# Changing a nanobody's interface with a bacterial regulator

The starting design is a 119-residue nanobody modelled with all three CDR loops against helices and loops of a predicted bacterial transcriptional regulator, family COG1476.

Target sequence: MPRRPSTTAVPEHPVRAHRKRHRYTQAELADLSGVSRHTVMAIEQGDYAPSVHLALRIARLLGTTVEDLFGAHPDAQTTPSTDQTPGDPR

Starting nanobody: QLQLVETGGGLVKPGGSLRLSCVVSGFTAGFYLMAWVRQAPGKELEWVSSIIAVLDEIYYEDSVKGRFTISTDNAKNTLYLQMSSLKPEDTAVYYCARVSGRDKSILYWGQGTQVTVSS

Modelled complex:
Amino acid sequence: MPRRPSTTAVPEHPVRAHRKRHRYTQAELADLSGVSRHTVMAIEQGDYAPSVHLALRIARLLGTTVEDLFGAHPDAQTTPSTDQTPGDPR
Amino acid sequence: QLQLVETGGGLVKPGGSLRLSCVVSGFTAGFYLMAWVRQAPGKELEWVSSIIAVLDEIYYEDSVKGRFTISTDNAKNTLYLQMSSLKPEDTAVYYCARVSGRDKSILYWGQGTQVTVSS
């Protein structure tokens, strides 16, 4: 029987991954973002696209950028044309 | 072992200044909604100021705006309240707290530090 590699299990949404690294629960992130826990859950499931203002707030709470959290579409690897500004050496 | 420890209270004349400190352990204060609240004898708890440091969001109750300044020092995991132009009505026990942003309930708070402003 083939074993599923841990990296090919269901991919985590970047918001969930970053939230867990900061040790926020979904309820805590929702609380600080001014939305319901269900809204955070829907974002992490890919079912809800936040407004620009909400996305910026979540990115600041998680110490990252909107692009890191929301910039990759599930199919993003096919058109990565934003451009040349990788910006910073992070 | 979440712990908040307030210091810096004391007796001061009207017009004076004090700086309160709150050393936080067990969590990173700058990541959460932190507040100073106070209670004068026989009165209800009153909000003084709050901060979500990671968002640079700061709020002041109207009666202290312009006189008090809340801040954090991330390296020391410490919350401050710089109080200036103190008045007798600022006399209270001051508590450092971590607060829920949605319903404003106090999740954790310290033992408090007494501030007394009197002629």

Numbering is sequential along each chain, not by an antibody scheme. In CDR1, Phe31 and Tyr32 lie against target Tyr24. In CDR2, Val54 and Leu55 meet target Leu61, while Glu57 pairs with target Arg57. In CDR3, Arg98 pairs with target Glu28, and Ser100, Gly101 and Arg102 hydrogen-bond to target Asp31.

All structures and effects on binding here come from computation, not experiment. Each mutant is made from and compared with the reference, the best design so far.

## 1. Phe31 to Arg

What happens when binder Phe31 becomes Arg? The modelled interaction gets much stronger, and this mutant becomes the reference. Arg keeps Phe's packing against target His22 and Tyr24 and its backbone hydrogen bond to Tyr24. It adds hydrogen bonds to both residues and to the backbone of target Leu61, which probably explain the gain.

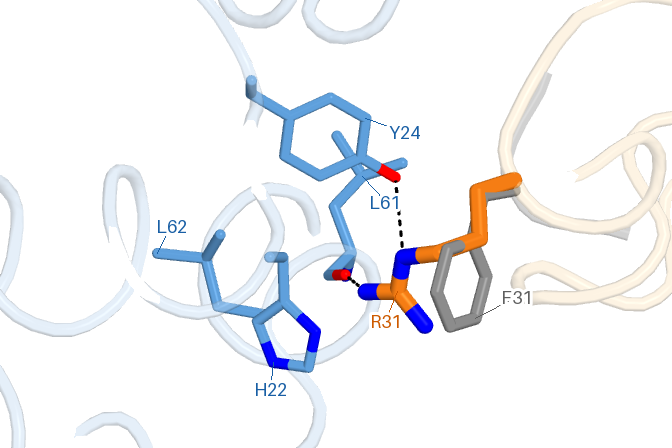
Phe31 (gray) to Arg (orange), with target His22, Tyr24 and Leu61 in blue. Each close-up shows one of several predicted models, with close polar atoms joined by dashes; the discussion ignores those that don't recur across predictions.

## 2. Leu55 to Phe

How does Phe fare in place of binder Leu55? It gives a far poorer predicted binder. Leu rests against target Arg60 and Leu61, its backbone bonding to Arg60. The mutant cannot be placed reliably, perhaps because the ring fits this space badly.

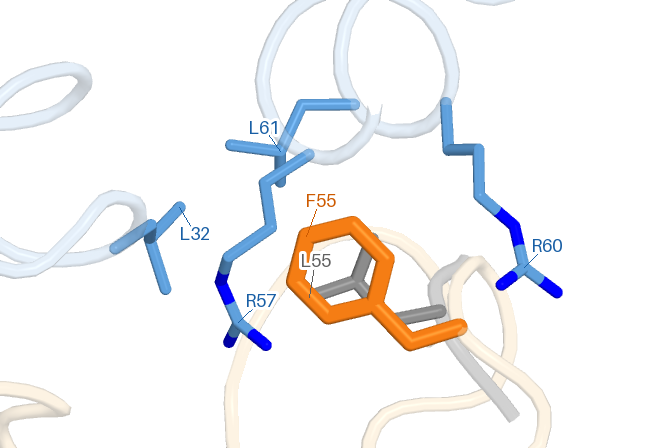
Leu55 to Phe, near target Arg57, Arg60 and Leu61.

## 3. Arg31 to His

What if binder Arg31 becomes His? The modelled interaction weakens sharply. His retains the contacts Phe had, but lacks Arg's side-chain hydrogen bonds, probably for want of reach. A bond gained between binder Arg102 and the target Val35 backbone does not compensate.

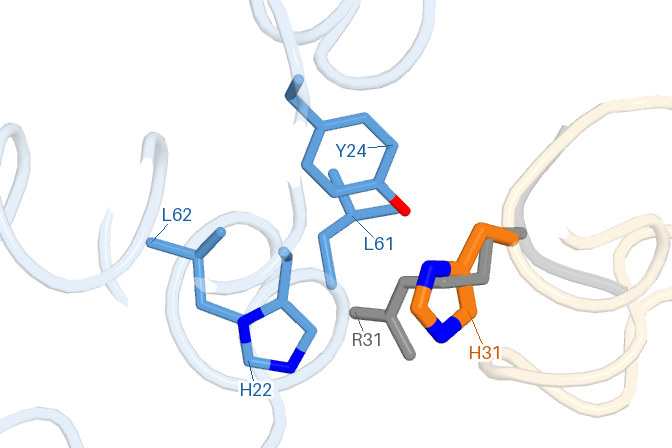
Arg31 to His, beside target His22, Tyr24 and Leu61.

## 4. Tyr32 to Ile, Glu57 to Trp

What follows from changing binder Tyr32 to Ile and Glu57 to Trp? The result is a far poorer predicted binder, with no dependable placement. Tyr32 lay against target Tyr24 and Glu28, hydrogen-bonding to the latter, while Glu57 formed a salt bridge with target Arg57. Either loss could be responsible.

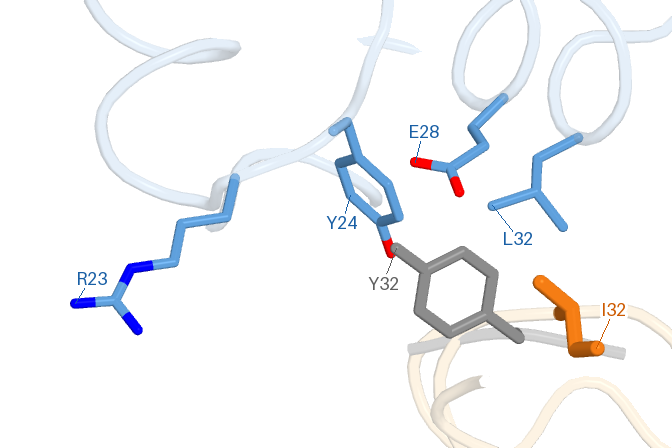
Tyr32 to Ile, near target Tyr24 and Glu28.

## 5. Tyr32 to Lys, Ser100 to His

How does the binder fare with Tyr32 changed to Lys and Ser100 to His? Its modelled interaction is much weaker, and its position uncertain. Both Tyr's ring and the Ser hydroxyl that bonded to target Asp31 are gone, and their effects cannot be separated.

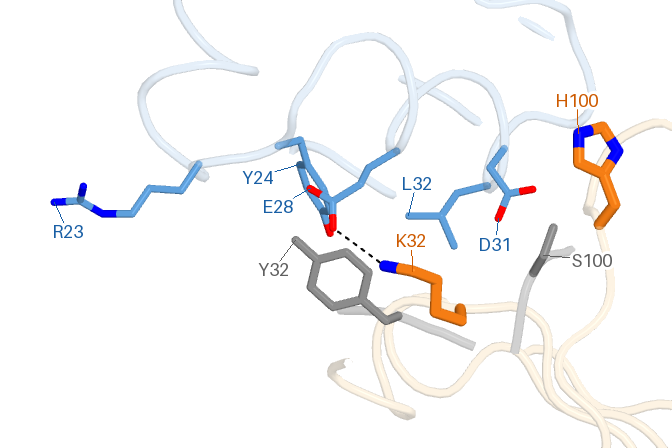
Tyr32 to Lys and Ser100 to His, with target Tyr24, Glu28 and Asp31.

## 6. Arg31 to Leu, Ile52 to Tyr

What if binder Arg31 becomes Leu and Ile52 becomes Tyr? This is a much poorer predicted binder, without a reliable arrangement. Leu cannot supply Arg's side-chain hydrogen bonds, and Tyr adds bulk where Ile only grazed target Leu32 and Arg57. Either may contribute.

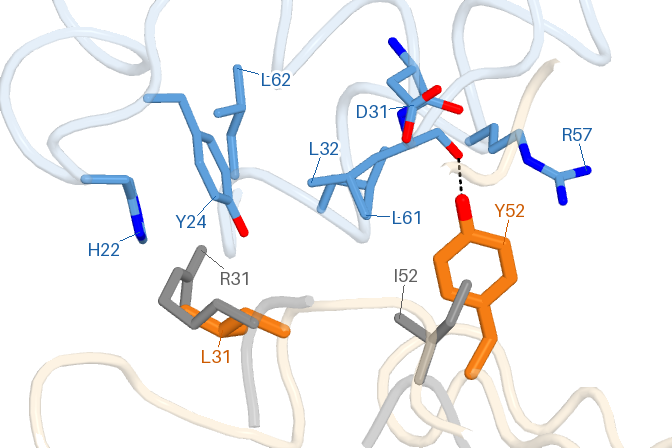
Arg31 to Leu and Ile52 to Tyr, with target His22, Tyr24, Leu32 and Arg57.

## 7. Tyr32 to Asn

What does changing only binder Tyr32 to Asn do? It greatly weakens the modelled interaction and leaves the placement uncertain. Asn can hydrogen-bond, but is probably too short both to cover target Tyr24 and to reach Glu28. Losing Tyr32 could therefore also explain mutants 4 and 5.

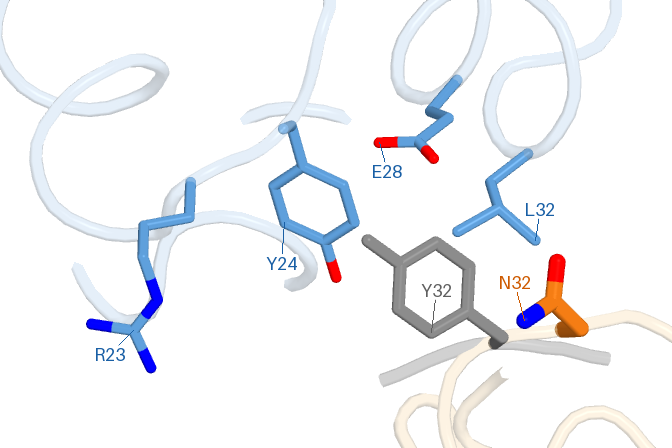
Tyr32 to Asn, beside target Tyr24 and Glu28.

## 8. Arg31 to Trp, Ser100 to Tyr

What comes of changing binder Arg31 to Trp and Ser100 to Tyr? The pair makes a far poorer predicted binder. Large rings replace side chains that hydrogen-bonded around target His22 and at Asp31. Crowding is plausible, but no trustworthy structure confirms it.

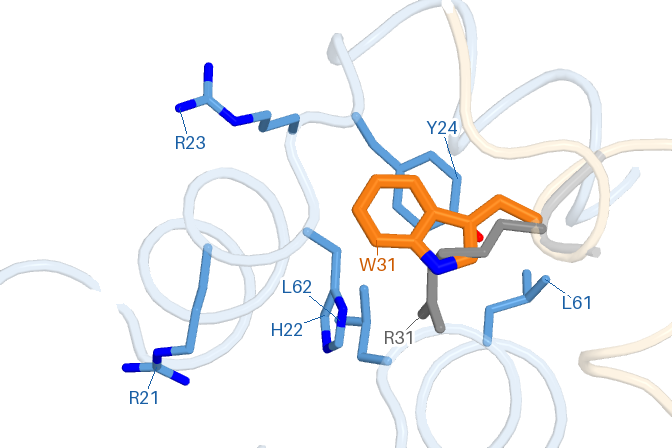
Arg31 to Trp, laid onto the earlier design's pose, near target His22 and Tyr24.

## 9. Leu55 to Val

How does Val compare with binder Leu55? The modelled interaction gets much weaker. Val still meets target Arg60 and Leu61, but binder Arg31 trades its side-chain hydrogen bonds for one to the target His22 backbone. The shorter residue may shift the binder's seating, and a new salt bridge from binder Glu57 to target Arg60 does not rescue it.

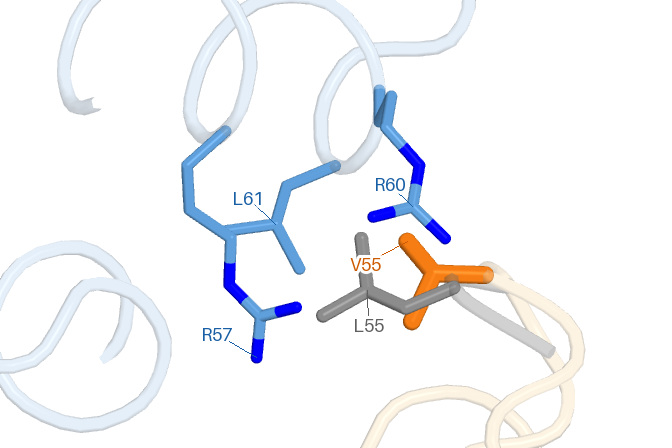
Leu55 to Val, with target Arg57, Arg60 and Leu61.

## 10. Leu55 to Arg

What if binder Leu55 becomes Arg? The mutant is a far poorer predicted binder, and its contacts cannot be assigned. A positive charge replaces a hydrophobic neighbour of target Leu61, and nearby target Arg57 and Arg60 probably repel it.

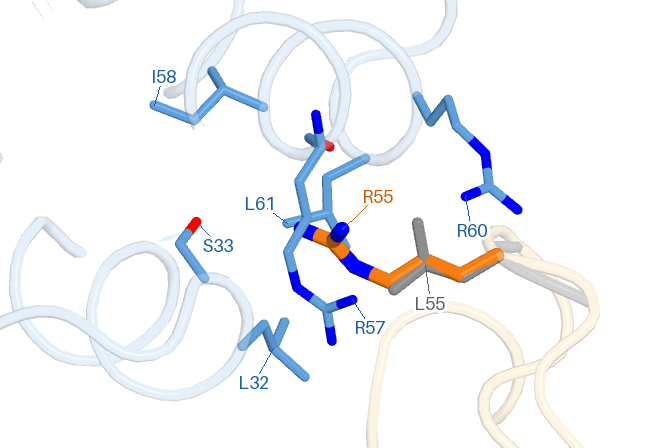
Leu55 to Arg, laid onto the earlier design's pose, near target Arg57, Arg60 and Leu61.

## 11. Leu33 to Ile

What is the effect of changing binder Leu33 to Ile? The modelled interaction weakens greatly. Ile presses against target Leu32, which Leu only brushed, and some polar contacts appear elsewhere. Binder Arg31, however, loses its packing against target His22 and its side-chain bonds to the His22 and Tyr24 rings. These mixed shifts do not clearly explain so large a drop.

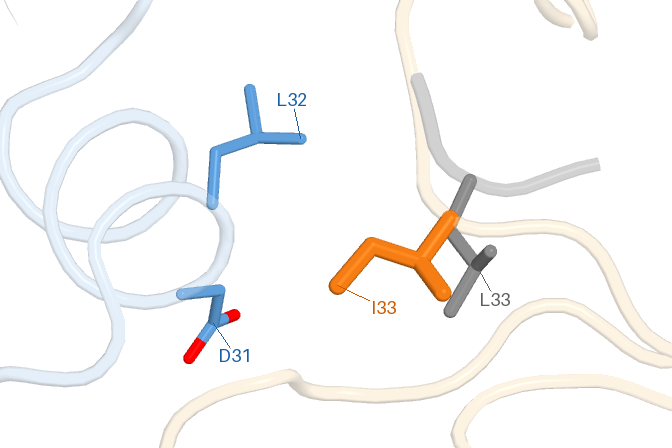
Leu33 to Ile, beside target Asp31 and Leu32.

## 12. Leu55 to Ile

How does Ile serve in place of binder Leu55? It yields a poorer predicted binder, though the cost is smaller than with Val. Packing against target Arg60 and Leu61 survives, but the backbone bond to Arg60 goes and binder Arg31 again loses contacts. Leu's particular shape appears to matter as well as its hydrophobicity.

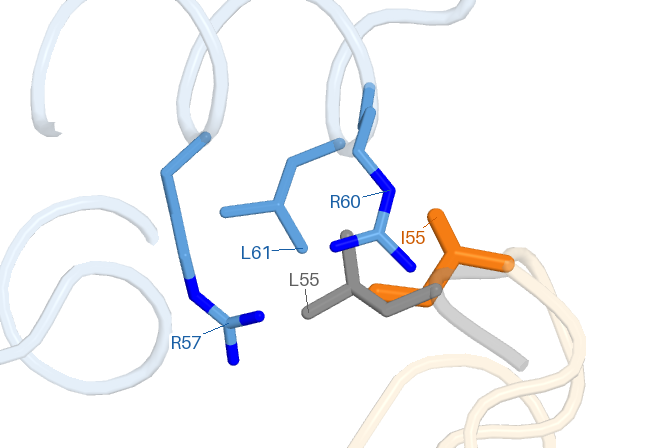
Leu55 to Ile, with target Arg57, Arg60 and Leu61.

## 13. Val54 to Leu

What happens when binder Val54 becomes Leu? The modelled interaction gets weaker. Val skims target Tyr24, Arg60 and Leu61, whereas Leu settles against Leu61, so the contacts do not explain the decline.

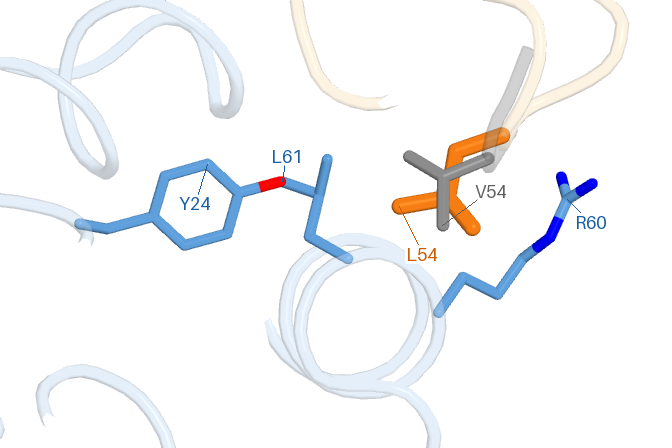
Val54 to Leu, near target Tyr24, Arg60 and Leu61.

## 14. Arg31 to Gly, Asp56 to Glu

What if binder Arg31 becomes Gly and Asp56 becomes Glu? A much poorer predicted binder results. Gly keeps only the backbone bond to target Tyr24, while Glu, like Asp, hardly reaches target Arg60. The missing Arg side chain is the likelier cause, although this pair does not isolate it.

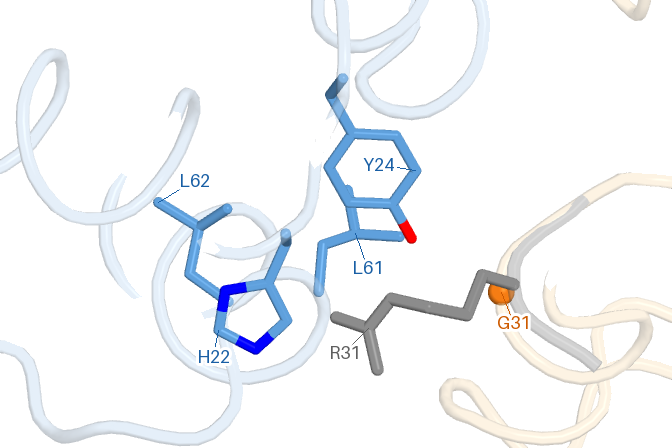
Arg31 to Gly, with target His22, Tyr24 and Leu61.

## 15. Ile52 to Leu, Gly101 to Tyr

What follows from changing binder Ile52 to Leu and Gly101 to Tyr? The modelled interaction gets stronger, and both changes enter the reference. Leu sits against target Leu32, which Ile only grazed. Tyr keeps Gly's backbone bond to target Asp31 and spreads across Asp31, Leu32, Gly34 and Arg57. The added packing apparently outweighs contacts that binder Arg31 loses with target His22 and Tyr24, but neither change can be credited alone.

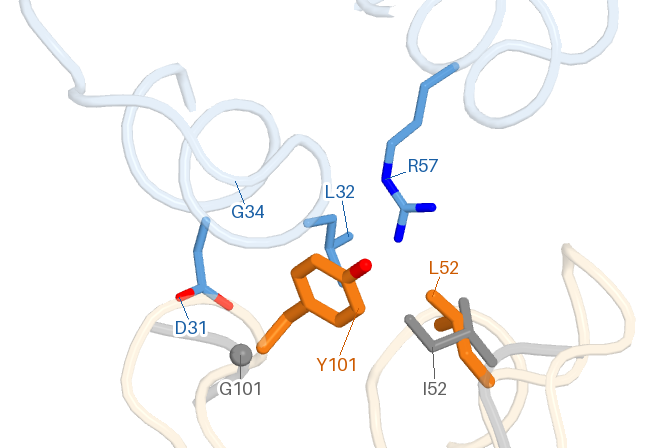
Gly101 to Tyr and Ile52 to Leu, with target Asp31, Leu32, Gly34 and Arg57.

## 16. Arg102 to Leu

How does Leu compare with binder Arg102? It makes a better predicted binder, which becomes the reference. Leu keeps the backbone bond to target Asp31 and the packing against Asp31 and Gly34, giving up Val35 and Ser36. Binder Arg31 also regains its packing against target His22. A compact side chain may make the useful contacts at less cost in flexibility.

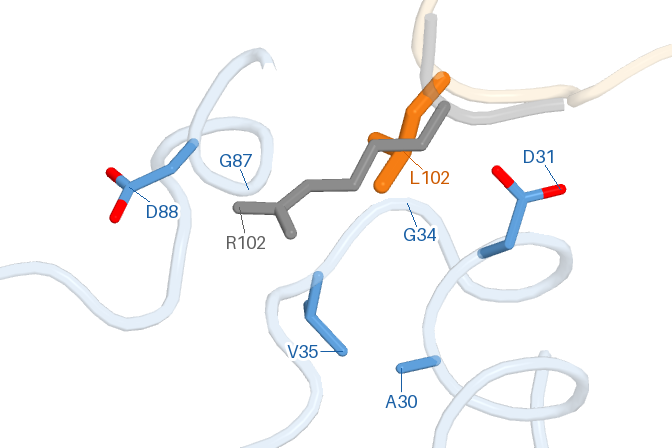
Arg102 to Leu, with the old binder laid onto the new pose, near target Asp31, Gly34 and Val35.

## 17. Leu52 to Phe, Val54 to Ile

What if binder Leu52 becomes Phe and Val54 becomes Ile? The modelled interaction becomes far weaker. Phe keeps contact with target Leu32 and adds Leu61, which Ile touches just as Val did. The contacts leave the drop unexplained, though two larger side chains may crowd this patch.

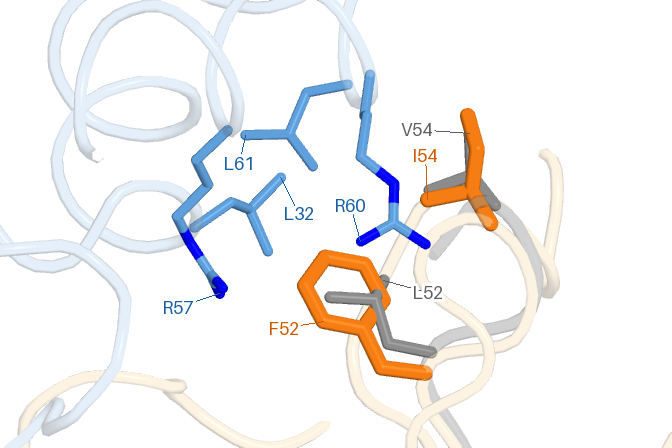
Leu52 to Phe and Val54 to Ile, near target Leu32 and Leu61.

## What the predictions favor

Mutant 16 is the best overall and a far better predicted binder than the start. It carries Phe31 to Arg, Ile52 to Leu, Gly101 to Tyr and Arg102 to Leu, and its interface is confidently modelled.

Final nanobody: QLQLVETGGGLVKPGGSLRLSCVVSGFTAGRYLMAWVRQAPGKELEWVSSILAVLDEIYYEDSVKGRFTISTDNAKNTLYLQMSSLKPEDTAVYYCARVSYLDKSILYWGQGTQVTVSS

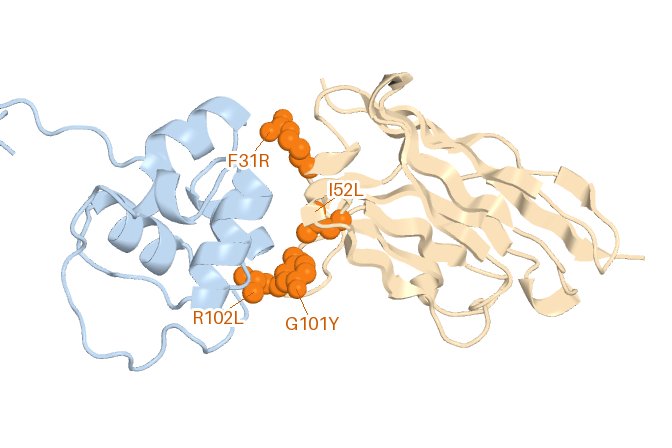
The final complex, with the target pale blue, the binder pale orange and side chains that differ from the start as orange spheres.

In CDR1, the predictions favor Arg31 against target His22 and Tyr24, although its early side-chain hydrogen bonds are absent from the final model and may not be its whole advantage. They also favor Tyr32, with a ring for target Tyr24 and a hydroxyl for Glu28, and Leu over Ile at binder position 33.

In CDR2, they favor modest aliphatic side chains: Leu52 on target Leu32, and Val54 and Leu55 on target Leu61. In CDR3, they favor Leu102 beside the broad ring of Tyr101, which was tested only together with Leu52. Ser100 and the backbones of Tyr101 and Leu102 hydrogen-bond to target Asp31. Salt bridges from binder Glu57 to target Arg57 and from binder Arg98 to target Glu28 persist, though neither was tested alone.

The predictions argue against replacing binder Arg31 or Tyr32, altering the shape or charge of Leu55, or enlarging Val54, even when a change appears to add contact.